A leucine on one helix of the bacterial ribonuclease VapC lies at the center of this binding site, among nonpolar side chains bordered by arginines, lysines and histidines. The binder is a 68-residue miniprotein that approaches the site with its first helix and three strands. All structures and binding effects described here are computed, and none has been measured.

Target sequence: MSSQSSRKDLAALPPARRVFIDANIFIYHFTQTPLSAPSTAFLRRVEAGDIQGITSVVVLAEVAHRLMVLEAISTFAFASRMAVRQLKEHPALVQQLAHYKVATEKIPAFHVAIEPVTPAHLQTAQILSATHGLLTNDSLTAAVMQTLALTDLASNDADFSRVPGLTIWQPQP

Starting binder: DDDDDDDDDEDWLDELLSLSFIKPTPEELEELMKKGNVSLVRDSKGKPYYLILLRTDDGIKIYPVPAD

Computed backbone of the complex, before any changes:
Amino acid sequence: MSSQSSRKDLAALPPARRVFIDANIFIYHFTQTPLSAPSTAFLRRVEAGDIQGITSVVVLAEVAHRLMVLEAISTFAFASRMAVRQLKEHPALVQQLAHYKVATEKIPAFHVAIEPVTPAHLQTAQILSATHGLLTNDSLTAAVMQTLALTDLASNDADFSRVPGLTIWQPQP
Amino acid sequence: DDDDDDDDDEDWLDELLSLSFIKPTPEELEELMKKGNVSLVRDSKGKPYYLILLRTDDGIKIYPVPAD
Repeated sequence: MSSQSSRKDLAALPPARRVFIDANIFIYHFTQTPLSAPSTAFLRRVEAGDIQGITSVVVLAEVAHRLMVLEAISTFAFASRMAVRQLKEHPALVQQLAHYKVATEKIPAFHVAIEPVTPAHLQTAQILSATHGLLTNDSLTAAVMQTLALTDLASNDADFSRVPGLTIWQPQP
Repeated sequence: DDDDDDDDDEDWLDELLSLSFIKPTPEELEELMKKGNVSLVRDSKGKPYYLILLRTDDGIKIYPVPAD
């Protein structure tokens, strides 16, 4: 019996599916790249109730971190390699950032269910990391999905192909 | 080591910047640079990009634009 993962076009996701939404989908929504339009269109389907979107608090924290770093680079002209170090050394600059918070706070407006992450999820994630070679944040995503019996994932991250039984809905330019 | 923090952020940022393979016209770029906060960034291979942040009703919109 096959337990292979599969990859499909996000635009072709059937209605009425329960879909876990990875951080990069939200990041593409807040950027202007060839993946932005298909990601935004998917999120509008979630907002309209056509698809049941689920994410986790760990994914949202990752989105907030990435948007904070992008805002800091643009606002303070940091070298991208040094941005996190500059923010750590200068906490008053973190206090000046605001747009990443407004963006992150808009995510619930898409009607995405936000799952807490528990110690039991971490225990499951450690098994998934050992079994499939996932890094911790990806294995936490897989663990939350397993707990909810979710097999549909909206993500551009190829590493999730290591988890058998997932259908990965990728945005396409 | 300080390098651990840098490596994680460079991976997702490099991926995001790599999606910037369509250049705006010089006129379009000039308009974006007037409206937004602009910085010059480099990916891990040294390729330069403008990173242009616009304030929007949703908070931000971020335009990575090749600078070469």

That leucine is the target's Leu70, initially met by the binder's Trp12, Leu16, Leu51 and Ile62. Edits always refer to the binder. Each variant is compared with the parent sequence, the best design up to that point.

## Variant 1

The edits are L16G, L51V and D58E, and the predicted outcome is a large loss of affinity. No reliable bound structure emerges. In the parent, helix residue Leu16 lies against the target's Tyr28, Thr31 and Leu70, and strand residue Leu51 against its Leu70 and Ile73, while loop residue Asp58 only grazes the surface. Shrinking both leucines plausibly uncovers the nonpolar center, although the three effects cannot be separated.

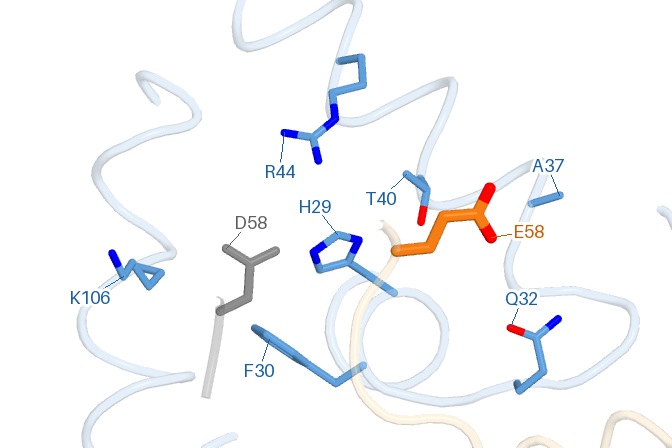
D58E, laid onto the parent's pose near the target's His29, Arg44 and Lys106, with the old side chain gray, the new one orange and target residues blue. In every panel, a dashed line is a polar contact in that particular model; a bond that most other predictions lack is treated as absent in the text.

## Variant 2

With E15D, N37G, R55K and I60N, predicted affinity is severely compromised, and the binder finds no convincing placement. Its Glu15 and Asn37 make only marginal contact in the parent, whereas Arg55 rests on the target's His99 and Ile60 on His99 and Ala103. A polar amide in place of that strand isoleucine is one likely liability.

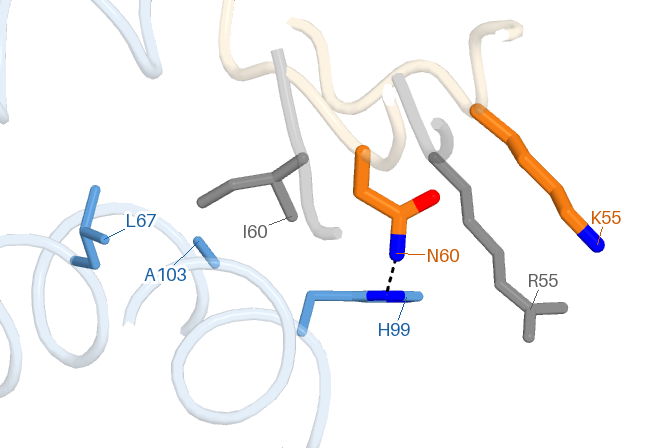
I60N and R55K beside the target's Leu67, His99 and Ala103.

## Variant 3

According to the prediction, D2S, D9K and K61L leave the binder about as good at holding the target. Binder position 2 gives up its salt bridge to the target's Arg85, and Lys9 leans on the target's His65 where aspartate made a hydrogen bond. On the third strand, Leu61 trades hydrogen bonds to the backbone of the target's His29 and Thr31 for packing along Phe30, Thr31 and Gln32. The lost polar contacts seem dispensable or compensated, and the parent stays.

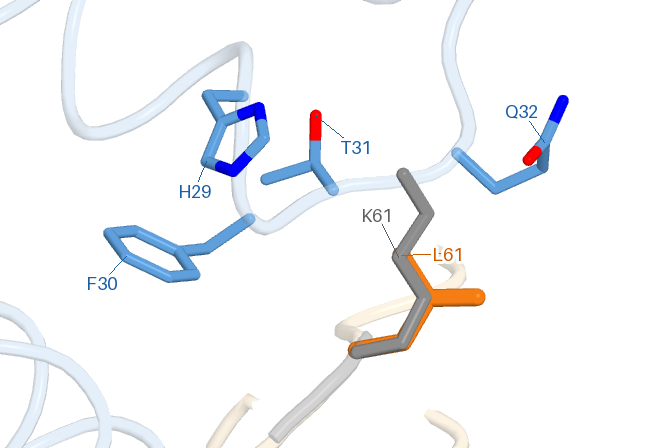
K61L beside the target's His29, Phe30, Thr31 and Gln32.

## Variant 4

Introduced together, W12F, L16I, S39Y and L51W are a major predicted setback for binding. The parent's Trp12 covers the target's Arg66, Val69 and Leu70, and its Ser39 hydrogen-bonds to the backbone of the target's Ile73. Large rings at strand positions 39 and 51 may crowd that target helix, but without a dependable model of the complex this remains an inference.

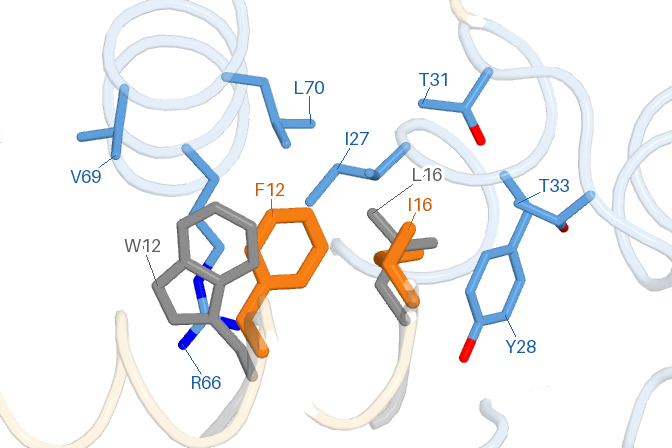
W12F and L16I near the target's Tyr28, Thr31, Arg66, Val69 and Leu70.

## Variant 5

D9E, F21I and K61H have a roughly neutral influence on predicted binding. The binder's Glu9 keeps the hydrogen bond to the target's His65 and reaches Val84, while Ile21 rests on the target's Pro34 as phenylalanine did. His61 exchanges the lysine's hydrogen bonds for one to the target's Gln32. These exchanges appear comparable, and the parent is retained.

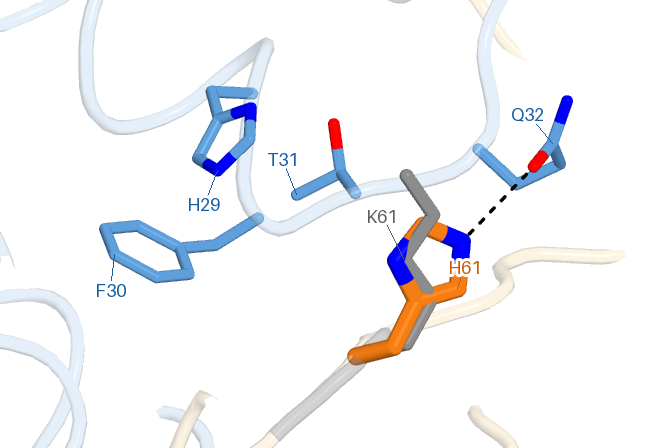
K61H beside the target's His29, Phe30, Thr31 and Gln32.

## Variant 6

Consider L19N, S39F, G59Y and K61Y. Relative to the parent sequence, computed affinity is sharply lowered, and no trustworthy complex forms. The parent's Leu19 sits against the target's Tyr28, Thr33 and Leu35, a largely nonpolar patch that should suit asparagine poorly. Position 39 again receives a ring, as do positions 59 and 61, so crowding may also contribute.

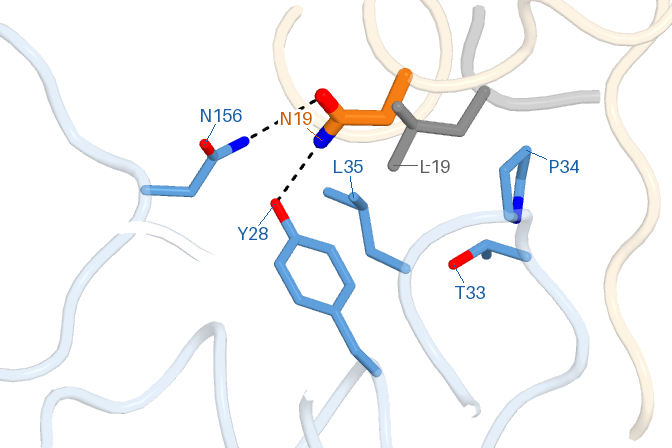
L19N near the target's Tyr28, Thr33 and Leu35.

## Variant 7

For W12A, E15Y and V38H, the predicted outcome is a loss of affinity. The binder's Ala12 still touches the target's Arg66 but cannot reach Val69 or Leu70. Tyr15 gains packing on the target's Tyr28 and Leu35 and a hydrogen bond to Asn156, while position 38 remains peripheral. The new contacts apparently fail to repay the missing ring and the loss of the salt bridge from the binder's Glu10 to the target's Arg81.

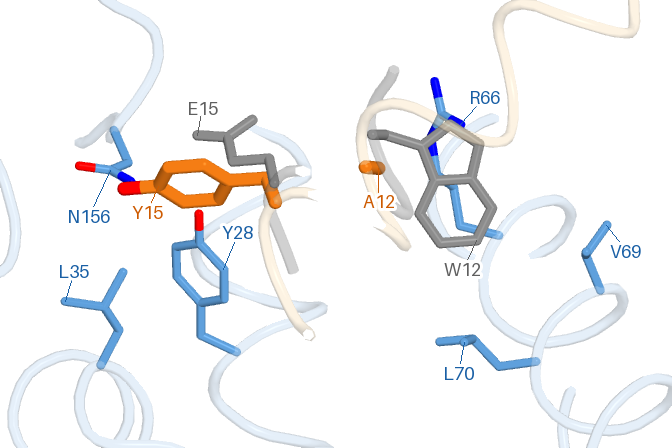
W12A and E15Y with the target's Tyr28, Leu35, Arg66, Val69, Leu70 and Asn156.

## Variant 8

With D9F alone, predicted affinity is improved. Instead of hydrogen-bonding to the target's His65, this helix position now lays a ring on the target's Val69, Leu70, Ile73 and Val84. Burying that hydrophobic surface probably explains the gain, since aspartate, lysine and glutamate do not cover it. Neighboring contacts shift too: the binder's Asp8 gains a salt bridge to the target's Arg66, while its Leu16 leaves Leu70. This variant becomes the parent sequence.

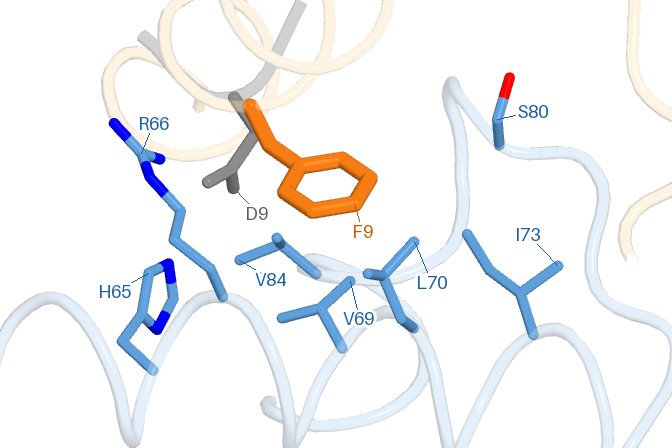
D9F among the target's His65, Val69, Leu70, Ile73 and Val84.

## Variant 9

According to the prediction, L13A, L53W and D58N make the binder far worse at holding the target. Its bound position becomes uncertain. The parent's Leu53 fits against the target's Glu71 and Ser74, where tryptophan may be too large. Asn58 removes a negative charge beside the target's Lys106, and although Leu13 scarcely meets the target, trimming it could loosen the binder's own fold.

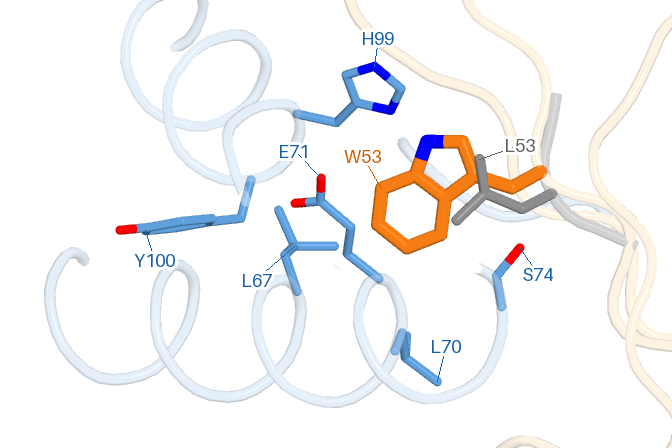
L53W near the target's Leu70, Glu71, Ser74 and His99.

## Variant 10

Introduced into this binder, F9E is a predicted setback for binding. Glutamate recovers the hydrogen bond to the target's His65 and still touches Val84, but abandons Val69, Leu70 and Ile73. Salt bridges from the binder's Asp5 and Asp8 also disappear. This single edit supports the inference that nonpolar coverage is worth more here than the hydrogen bond, and Phe9 stays.

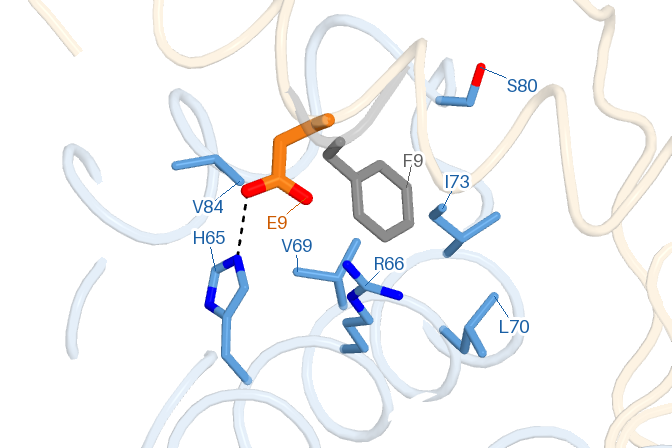
F9E among the target's His65, Val69, Leu70, Ile73 and Val84.

## Variant 11

D6G, D58E and I60M together favor binding in the prediction. Gly6 surrenders the aspartate's contacts with the target's Val84 and Arg85. The longer Glu58 keeps a hydrogen bond to the target's His29, adds salt bridges to Arg44 and Lys106, and pairs its backbone with that of Ala103. Flexible Met60 extends the isoleucine's packing on the target's Leu67 and His99 to Glu71 and Tyr100.

Added reach plausibly helps at both positions, though neither edit is isolated. All three are carried forward, including D58E, which had fared badly in the company of variant 1's other edits.

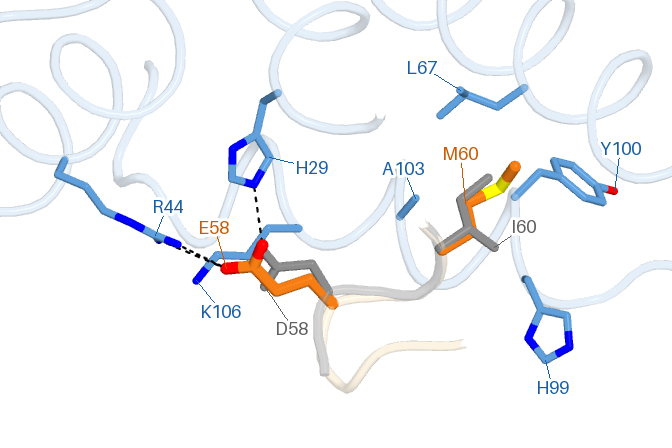
D58E and I60M with the target's His29, Arg44, Leu67, His99, Tyr100 and Lys106.

## Variant 12

Consider W12F, F21D, S39A and R42K. Relative to the parent sequence, predicted affinity is raised. The binder's Phe12 covers the target's Ile27, Arg66 and Leu70 just as tryptophan does, and Ala39 preserves the contact with Ile73. Asp21 lets go of the target's Pro34, while position 42 stays marginal.

The edited positions do not explain the gain, which may reflect better seating: the binder's Leu16 returns to the target's Leu70, and its Leu51 forms a backbone hydrogen bond to Ser74. All four edits enter the parent, suggesting that W12F alone was not the trouble in variant 4.

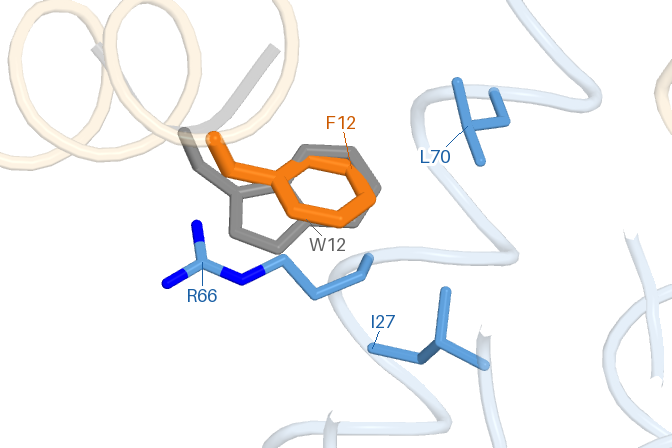
W12F against the target's Ile27, Arg66 and Leu70.

## Variant 13

The edits are L19I, G59M, M60T and P64L, and the predicted outcome is a loss of affinity. The binder's Ile19 retains the leucine's partners, but Thr60 holds only the target's His99, releasing Leu67, Glu71, Tyr100 and Ala103. Met59 finds no lasting partner, and Leu64 loses the proline's contact with the target's Thr33. Reduced packing along the third strand is a likely cause.

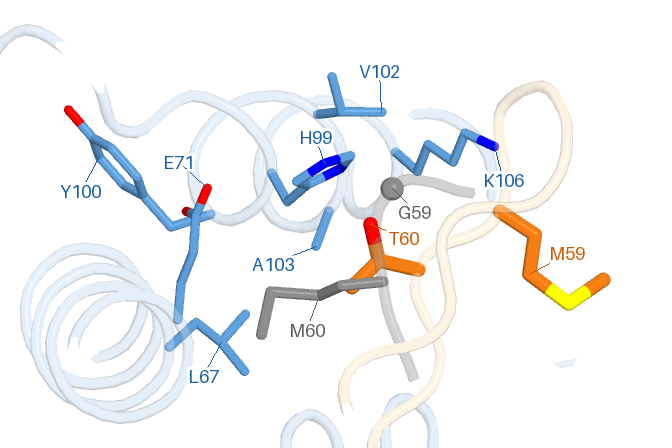
M60T and G59M near the target's Leu67, Glu71, His99, Tyr100 and Ala103.

## Variant 14

With M33K, N37S and L53V, predicted affinity is badly compromised, and the complex cannot be modelled with confidence. The parent's Met33, on its second helix, has no stable target contact. Its Asn37 rests on the target's Ser74 and Thr75, and its Leu53 on Glu71 and Ser74. Shortening both strand residues may withdraw support from this target helix.

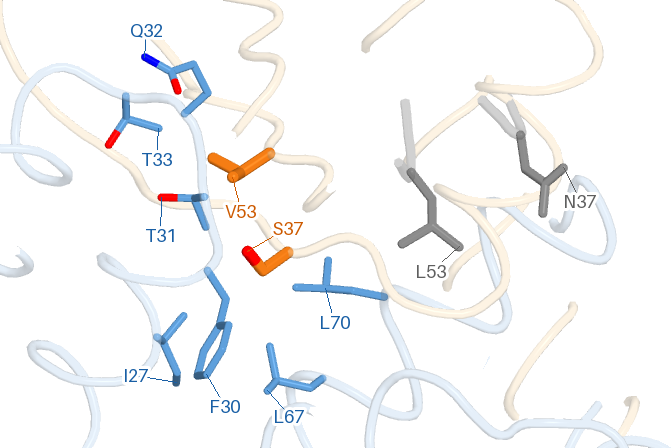
L53V and N37S, laid onto the parent's pose, with the target's Phe30, Thr31, Leu67 and Leu70.

## Variant 15

According to the prediction, F9V, L16N and M60W make the binder much worse at holding the target. No credible binding arrangement results. Valine shrinks the binder's cover over the target's Val69, Leu70 and Ile73, and asparagine brings a polar group to the same nonpolar center. Rigid tryptophan may not fit where methionine threads between the target's Leu67 and Tyr100. Any of these could be responsible.

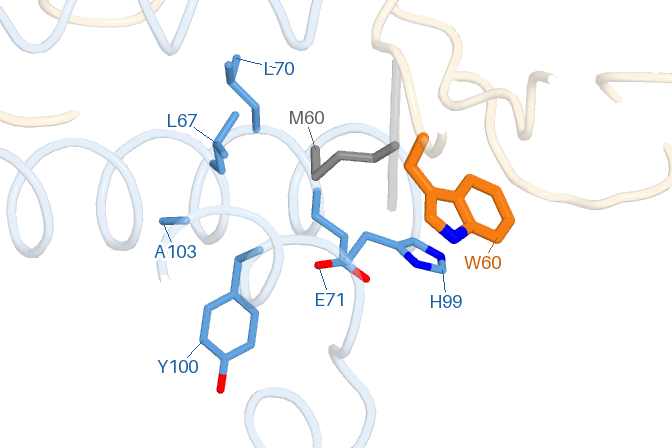
M60W near the target's Leu67, Glu71, His99 and Tyr100.

## Variant 16

Introduced together, F12K, N37E, L53I and R55H are a predicted setback for binding. The binder's Lys12 loses the target's Ile27 and Leu70 and touches only Arg66, a like charge. Ile53 shifts from the target's Glu71 toward Leu70. Glu37 adds hydrogen bonds to the target's Ser74 and Thr75, and His55 adds one to His99. As in variant 7, new polar contacts seem unable to offset removing the ring at position 12.

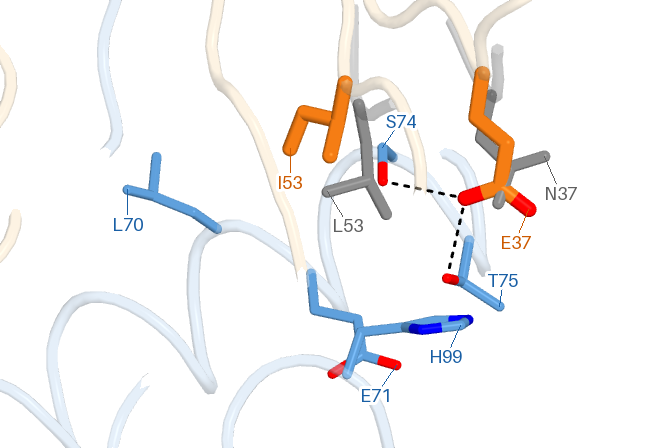
L53I and N37E beside the target's Leu70, Glu71, Ser74 and Thr75.

## Variant 17

E15Q, L19M, K42I and G59S together disfavor binding in the prediction. Binder positions 15 and 42 remain peripheral, and Met19 keeps the leucine's partners. Ser59 now presses on the target's Phe30 and Ala103, while the adjacent Glu58 loses its bonds to the target's His29, Arg44 and Ala103. Replacing the glycine may reshape this binder loop, although that edit is not tested alone.

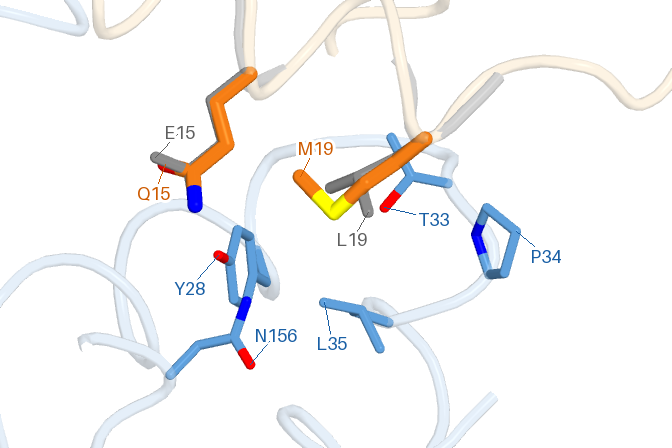
L19M and E15Q near the target's Tyr28, Thr33, Leu35 and Asn156.

## The resulting design

The best design is variant 12, which carries D6G, D9F, W12F, F21D, S39A, R42K, D58E and I60M. It is predicted to bind far better than the starting binder, with a confidently modelled interface.

Final binder: DDDDDGDDFEDFLDELLSLSDIKPTPEELEELMKKGNVALVKDSKGKPYYLILLRTDEGMKIYPVPAD

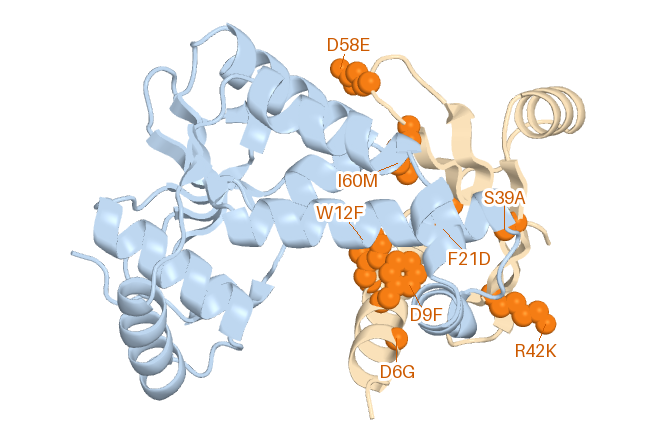
The final complex, with the target pale blue, the binder pale orange and side chains that differ from the start as orange spheres.

## What this target wants

The predictions favor hydrophobic coverage of the target's Leu70 and its neighbors. The clearest case, supported by single edits, is phenylalanine at binder position 9. The other preferences are inferred from combined edits: an aromatic ring at 12, leucines at 16, 19, 51 and 53, and a small residue at 39 against the target's Ile73.

Toward the target's His99, the predictions favor a long, flexible, nonpolar methionine at binder position 60. Beside it, Glu58 reaches the target's Arg44 and Lys106, and Gly59 appears worth keeping. The binder's Ile62 pairs its backbone with the target's Phe30 and Gln32, while positions 21 and 61 tolerate some variety.

The changes to avoid, on these predictions, are small or polar replacements for the central hydrophobic residues and bulky rings at 39, 51, 53 or 60. Extra hydrogen bonds at the rim do not appear to repay lost packing at the center.